Biochemist: The target is a DUF3617 family protein from Erythrobacteraceae, with this sequence: MVRERAVRLAFAAAAAFFAMSWPVAAQAPELAMLDQLDKGNWQLRLRTDGSQRSICVRTGRELIQIRHRQSGCSHFVVQDEPNEVTVQYTCRGDGYGRTTIRREGNALVQIRSQGIQGGAPFSLEGEARRTGAC

The starting nanobody, numbered sequentially like the target, is: QVQLVETGGGLVQPGGSLKLSCAASGSTVSSLIMGWYRQAPGKQRELVATMFSPDFIYSEDSVKGRFTISRDNAKNTVYLQMNSLKPEDTAVYYCNALPRYSASGSYWGQGTQVTVSS

Modelled complex:
């Protein structure tokens, strides 16, 4: 009885210390799923028109503004799940997009994006797969 | 498939207001990305405003604060409220509907003329 109570107190103390240090791990960065993607060259194959495009992925965020190449666009995170993220982005003077990226593996994602680019509506749906180094 | 009919255009003085309507058939407006475009004589068609969803609306800077896109799902209709109209707003205004997640292109209405002049 005494040994079992002493072991429970030791585990409770270790659990409390481990729980106290856990807040750092519980504060995962916004869009952490994109950080898990393998760095390198990715091939985006669009199901909507059969076209393909190469994208050099360094942070994973390169997959958000898939139609808009400019910097300085605002982003709003709509969904931030371990395997799926949705980001709305607005490029003042050139439209916007809403992009959903679903992870099937660290080298494979499904992408959907719709919005306005250059004053025209766009719709994209496809698969991006890492193919090698940039 | 999707048919769009614009109404509500007309002649108005500078500083006046108009409300355009775009009645849709063949699909529900809530399932579409709805937008308003305009084309002045001799110019390219330009975006005015779009509604991706009720909480994601985009307007061009030239009309921001003066024009408001809205939707009535029961009437299957999208609106453009135009306030503080200027002569440079003179154009044919077109409604556009983009189906979500489709390889098909968007659909256009026939347009409605807006003329802002003294």
């Amino acid at each position: 009885m005494v040994r079992e109570r002493a072991v429970r107190l030791a585990f409770a103390a270790a659990a409390a210390f481990f729980a106290m240090s856990w807040p750092v791990a519980a504060q995962a960065p916004e869009l952490a799923m994109l950080d898990q993607l393998d760095k390198g060259n990715w091939q985006l194959r669009l199901r909507t028109d059969g076209s393909q495009r190469s994208i050099c992925v360094r942070t994973g965020r390169e997959l958000i503004q898939i139609r808009h190449r400019q910097s300085g666009c605002s982003h709003f995170v709509v969904q931030d799940e371990p395997n799926e993220v949705t980001v709305q982005y607005t490029c003042r003077g050139d439209g916007y997009g809403r992009t959903t990226i679903r992870r099937e593996g660290n080298a494979l994602v499904q992408i959907r994006s719709q919005g306005i680019q250059g004053g025209a509506p766009f719709s994209l749906e496809g698969e991006a797969r890492r193919t090698g180094a940039c | 498939q999707v048919q769009l009919v614009e109404t509500g255009g007309g002649l108005v003085q500078p500083g006046g207001s108009l409300k355009l309507s775009c009645a849709a058939s063949g699909s529900t407006v809530s399932s579409l990305i709805m937008g308003w475009y305009r084309q002045a004589p001799g110019k390219q068609r330009e975006l005015v405003a779009t509604m991706f969803s009720p909480d994601f609306i985009y307007s061009e800077d030239s009309v921001k604060g003066r024009f408001t896109i809205s939707r009535d799902n029961a009437k299957n209709t999208v609106y453009l409220q135009m306030n503080s109209l200027k002569p440079e707003d003179t154009a044919v205004y077109y409604c556009n509907a983009l189906p979500r997640y489709s390889a098909s292109g968007s659909y256009w209405g026939q347009g409605t003329q807006v003329t802002v002049s003294s």

Structural biologist: All structures and effects on binding here are computed predictions, not laboratory measurements.

Biochemist: In the first round, the binder changes L to Y at position 98 and Y to W at position 101, both in CDR3. What happens?

Structural biologist: The pair ranks better and becomes the reference. Binder L98 only grazed the target, whereas Y98 rests against target Q114 and P121. Binder W101 keeps the contacts with target R112 and Q114 and adds S113. Fuller packing may explain the gain, but neither change can be credited alone.

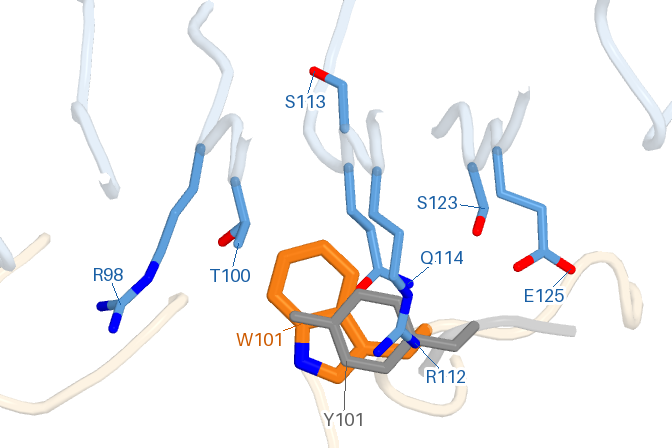
Y to W at position 101, old side chain gray and new orange, with target residues including R112, S113 and Q114 in blue. Each close-up shows one of several predicted models, with close polar atoms joined by dashes; the text counts only contacts that most of the models share.

Biochemist: What about T to I at position 50 and D to I at position 55, in CDR2?

Structural biologist: Predicted binding is greatly reduced, so the reference stays. Binder I50 touches target I116 and P121 but cannot make threonine's hydrogen bond to target Y96. Binder position 55 loses its faint contact with target Q88, and the nanobody shifts. Removing these polar groups may cost more than the hydrophobic contact returns.

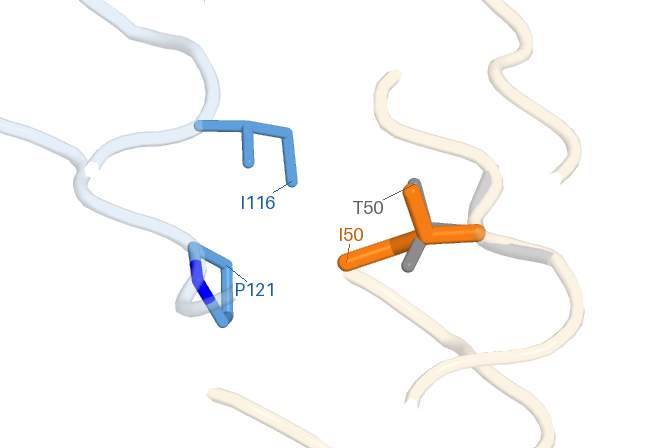
T to I at position 50 near target I116 and P121, with the old binder laid onto the new pose.

Biochemist: And Y to K at position 98 alone?

Structural biologist: That ranks better and is carried forward. Lysine gives up the packing against target Q114 and P121 and finds no stable partner. The binder repositions, bringing its F52 against target G115, I116 and P121. The lysine's own contacts do not explain the gain.

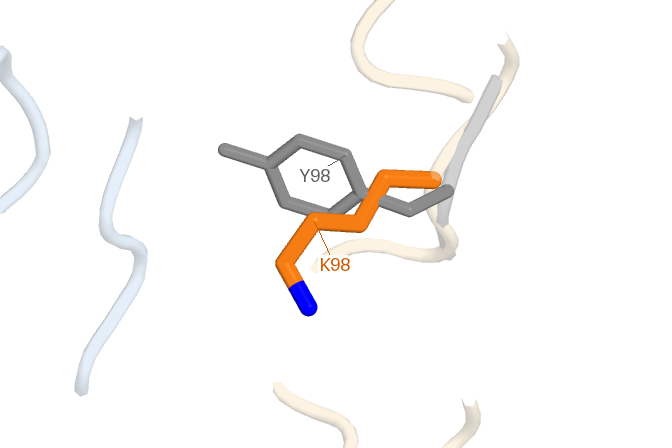
Y to K at position 98, with the old binder laid onto the new pose.

Biochemist: Next come F to D at position 52, K to Y at position 98 and R to A at position 100. How do they fare?

Structural biologist: Together they are predicted to be advantageous, giving a new reference. The binder moves again. Its F52 lay against target Q114, G115, I116 and P121; D52 instead forms a salt bridge with target R98 and hydrogen bonds to target Y96 and Q114. The restored binder Y98 lies along target P121, F122 and S123, hydrogen bonding to that serine, while binder A100 loses arginine's hydrogen bond to target Q114. Charge pairing and ring packing plausibly both help, though their shares cannot be separated.

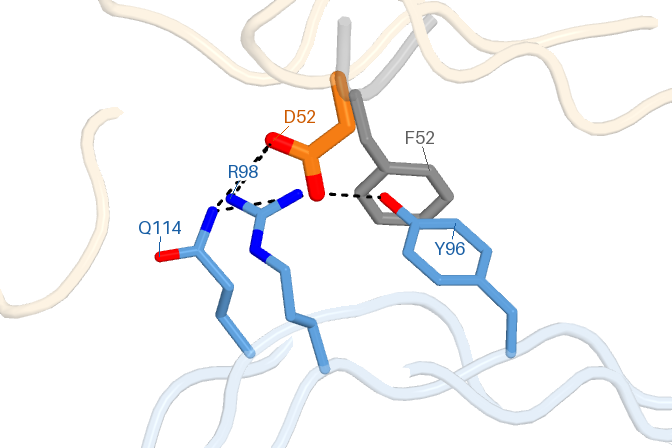
F to D at position 52 near target Y96, R98 and Q114, with the old binder laid onto the new pose.

Biochemist: What does Y to P at position 98 do?

Structural biologist: It ranks far worse and is dropped. The binder can no longer be placed reliably. Proline lacks the aromatic ring and hydroxyl that met target P121 to S123, and it constrains the backbone. Lysine did well here in another pose, so the need for tyrosine probably depends on context.

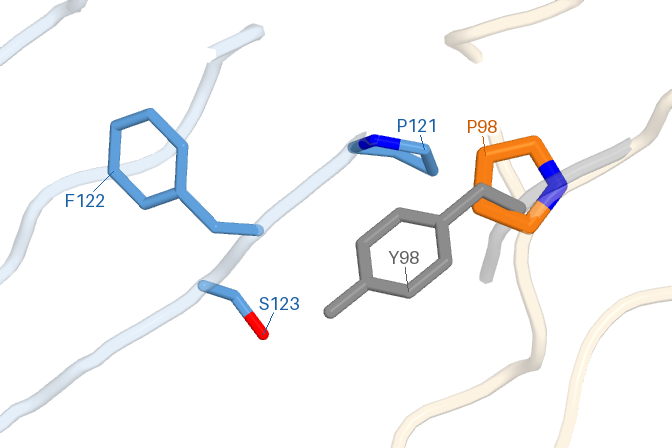
Y to P at position 98 beside target P121, F122 and S123, with the variant laid onto the reference pose.

Biochemist: How about D to S at position 52 with Y to S at position 58?

Structural biologist: The pair is predicted to be very damaging. Binder S52 only brushes target Q88 and Y96, without aspartate's salt bridge or hydrogen bonds. Binder Y58 covered target T90, G95 and Y96 and bonded to the backbone of G93 to G95, while S58 makes no lasting contact. Serine seems too small for either job.

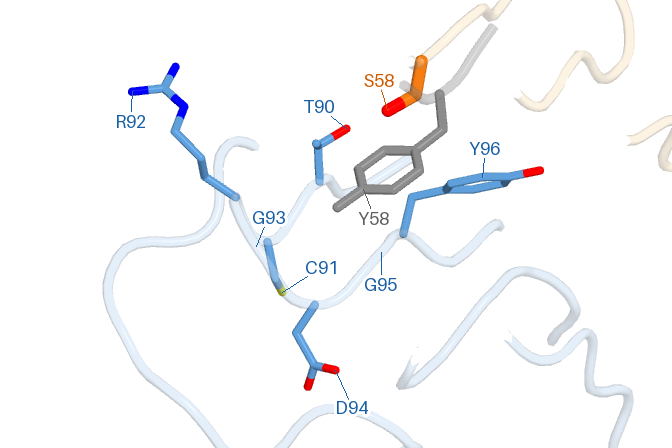
Y to S at position 58, with the target stretch from T90 to Y96.

Biochemist: From the same reference, what of D to A at position 52 and S to G at position 106?

Structural biologist: This variant ranks far worse, with no dependable pose. Alanine cannot pair with target R98 or hydrogen bond through its side chain. Binder S106, in CDR3, only skimmed target P121, so losing aspartate is the likelier cause, although glycine could also loosen the loop.

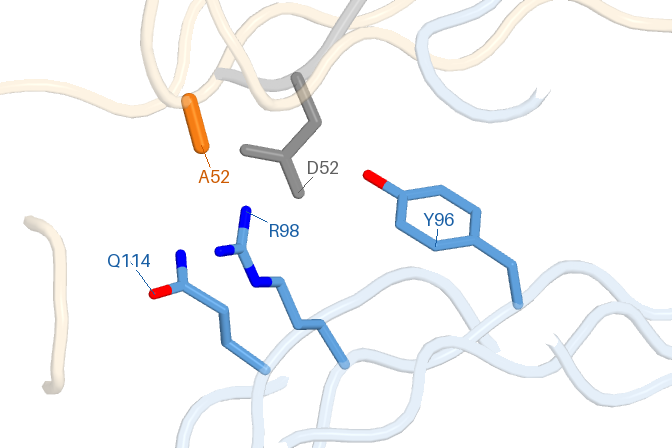
D to A at position 52, with target Y96, R98 and Q114.

Biochemist: And D to N at position 52 with Y to F at position 98?

Structural biologist: Predicted binding is sharply reduced, and the reference holds. Binder N52 keeps a hydrogen bond to target Y96 but loses the links to target R98 and Q114. Binder F98 packs as tyrosine did, without the hydrogen bonds to target S123. Both shapes are nearly preserved, which suggests that the charge, the hydroxyl or both matter.

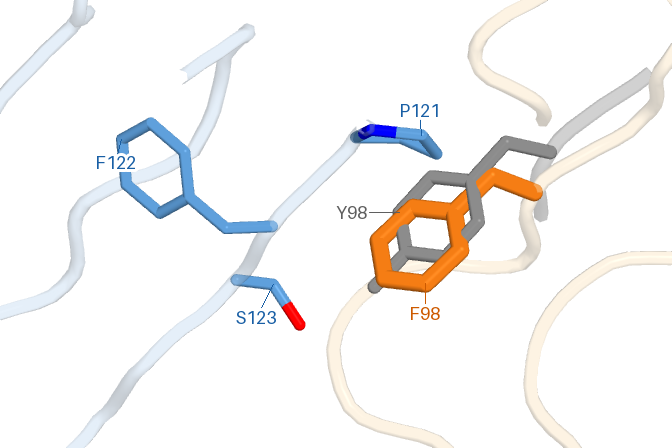
Y to F at position 98, with target P121, F122 and S123.

Biochemist: What follows from Y to L at position 98 and W to Q at position 101?

Structural biologist: They rank far worse, and the binder's placement becomes uncertain. In the reference, binder W101 lies against target R112, S123 and E125 and bonds to the backbone of L124, beside the patch covered by binder Y98. Removing both rings probably strips CDR3 of much of its packing surface.

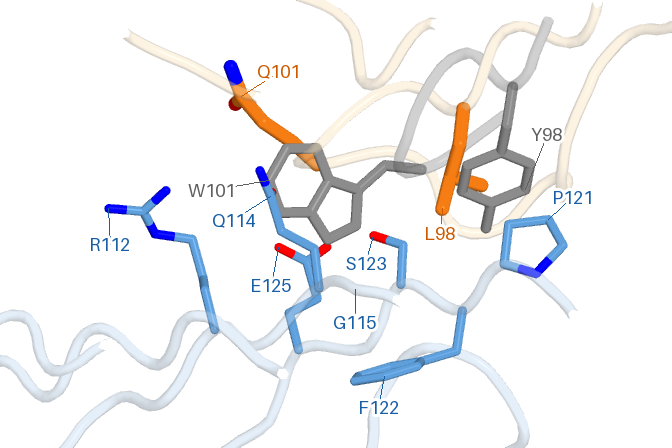
W to Q at position 101 and Y to L at position 98, with target residues including R112, P121 and S123.

Biochemist: Suppose the changes are I to Y at position 33, in CDR1, A to S at position 100 and W to Y at position 101?

Structural biologist: That combination is predicted to be severely damaging and is not kept. No trustworthy arrangement emerges, so the new contacts are unknown. Binder I33 and A100 both sat at the edge of contact with target Q114. A bulky tyrosine at 33 might crowd the interface, but this round cannot assign blame.

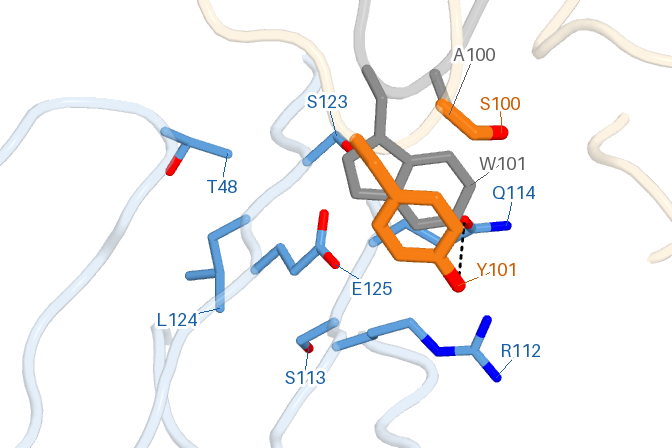
W to Y at position 101 and A to S at position 100, with target residues including R112, Q114 and S123.

Biochemist: How do Y to T at position 98 and S to I at position 106 compare with the reference?

Structural biologist: They rank far worse, leaving no convincing pose. Threonine has a hydroxyl but is probably too short to replace tyrosine along target P121 to S123. Isoleucine also adds bulk near target P121, which may contribute.

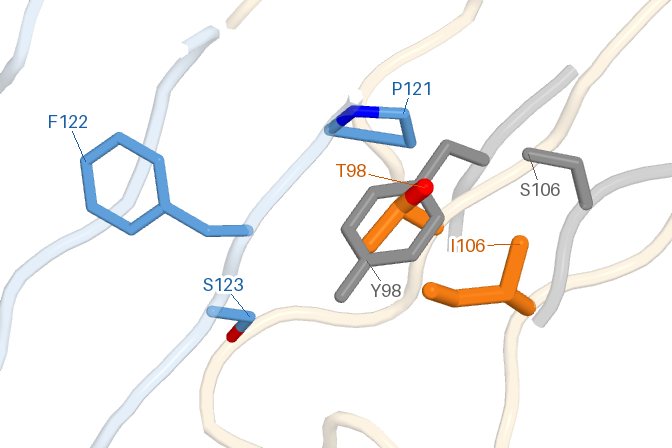
Y to T at position 98 and S to I at position 106, with target P121, F122 and S123.

Biochemist: And Y to P at position 98 together with W to F at position 101?

Structural biologist: Predicted binding is again much reduced, with the complex too uncertain to read. Phenylalanine offers no side-chain hydrogen bond to the target, but proline alone was already very damaging, so this says little about binder F101.

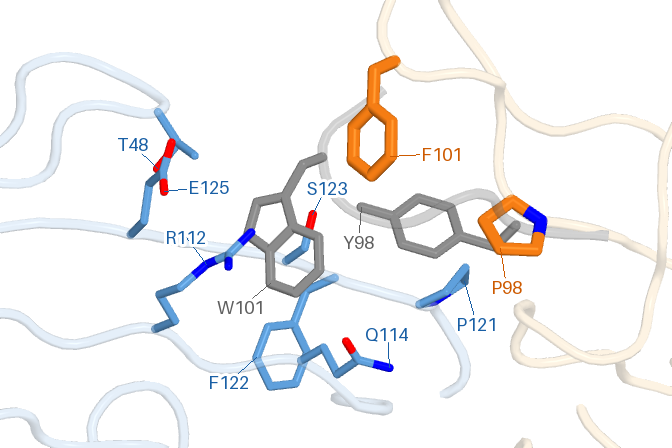
W to F at position 101 and Y to P at position 98 near target R112, P121 and S123, with the variant laid onto the reference pose.

Biochemist: What about W to Y at position 101 with A to G at position 103?

Structural biologist: Predicted binding is improved, and this becomes the reference. Binder Y101 keeps tryptophan's packing partners and adds target S113, Q114 and L124. It trades the hydrogen bond to target L124 for bonds to Q114 and the S113 backbone. Binder position 103 has no steady contact either way, though glycine might help the loop settle. Tyrosine at 101 also appeared alongside Y33 and S100, so that earlier loss probably involved those companions or the absence of G103.

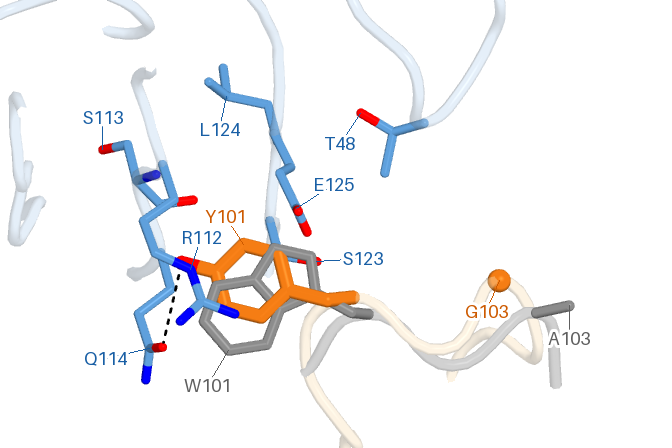
W to Y at position 101 and A to G at position 103, with target residues including S113, Q114 and S123.

Biochemist: How does the design respond to D to L at position 52 and Y to I at position 58?

Structural biologist: It ranks far worse, so neither is kept. Binder L52 touches target G115 and bonds to Q114 through its backbone, but loses aspartate's salt bridge. Binder I58 retains only target Y96. Binder D55 now pairs with target R98, apparently without making up for the losses.

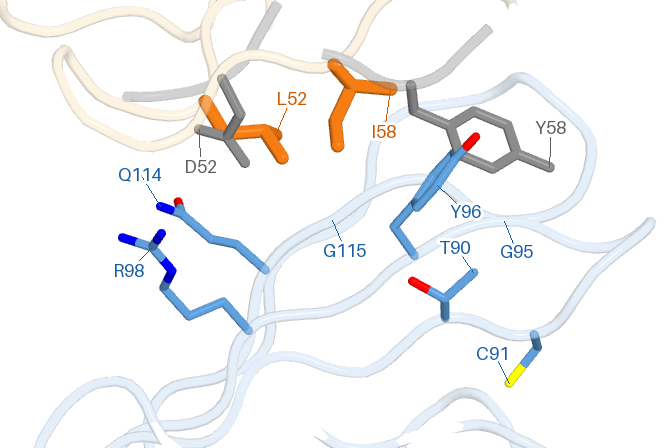
Y to I at position 58 and D to L at position 52, with target residues including G95, Y96 and R98.

Biochemist: And D to G at position 52, F to L at position 56 and Y to N at position 101?

Structural biologist: The set is predicted to be highly damaging, with no reliable placement. It removes the charge facing target R98, the ring against target Q88 and Y96, and the ring spanning target Q114 and S123. Any of these losses could contribute.

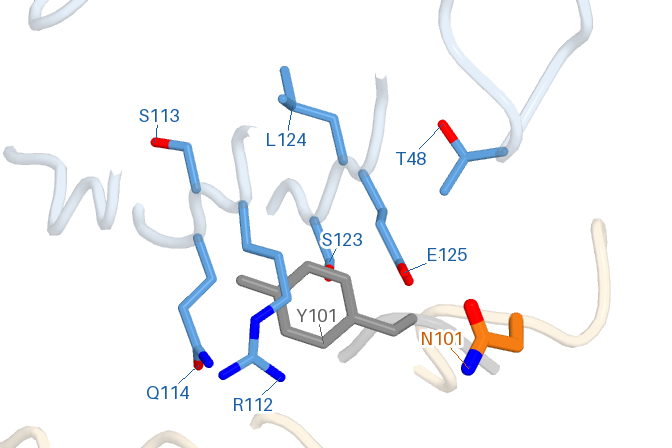
Y to N at position 101, with target residues including R112, Q114 and S123.

Biochemist: Which design is best overall?

Structural biologist: The reference from round thirteen, which ranks far better than the start. It carries D52, Y98, A100 and G103, with position 101 back at its original tyrosine: QVQLVETGGGLVQPGGSLKLSCAASGSTVSSLIMGWYRQAPGKQRELVATMDSPDFIYSEDSVKGRFTISRDNAKNTVYLQMNSLKPEDTAVYYCNAYPAYSGSGSYWGQGTQVTVSS

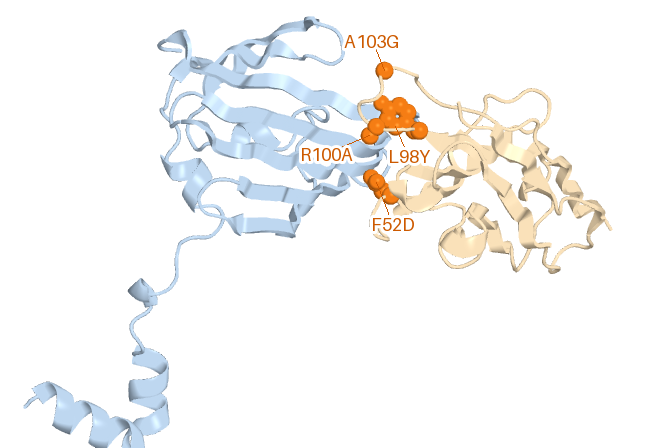
The final complex, with the target pale blue, the binder pale orange and side chains that differ from the start as orange spheres.

Biochemist: So what does this target want from a binder?

Structural biologist: The predictions favor aromatic rings that also hydrogen bond, plus a well-placed negative charge. In CDR2, that means aspartate at 52 facing target R98, Y96 and Q114, and tyrosine at 58 over target T90, G95 and Y96, supported by binder S53 and F56. In CDR3, they favor tyrosine at 98 along target P121 to S123, and tyrosine at 101 bridging the target's R112 to Q114 and S123 to E125 strands, where tryptophan also fits. Binder T50 meets target I116, and framework Y37 and L47 meet target G119.

In this pose, the predictions argue against uncharged replacements at binder position 52, proline at 98, and giving up the rings at 58, 98 or 101. Apart from the proline, those warnings come from combined changes, so each position's share remains an inference.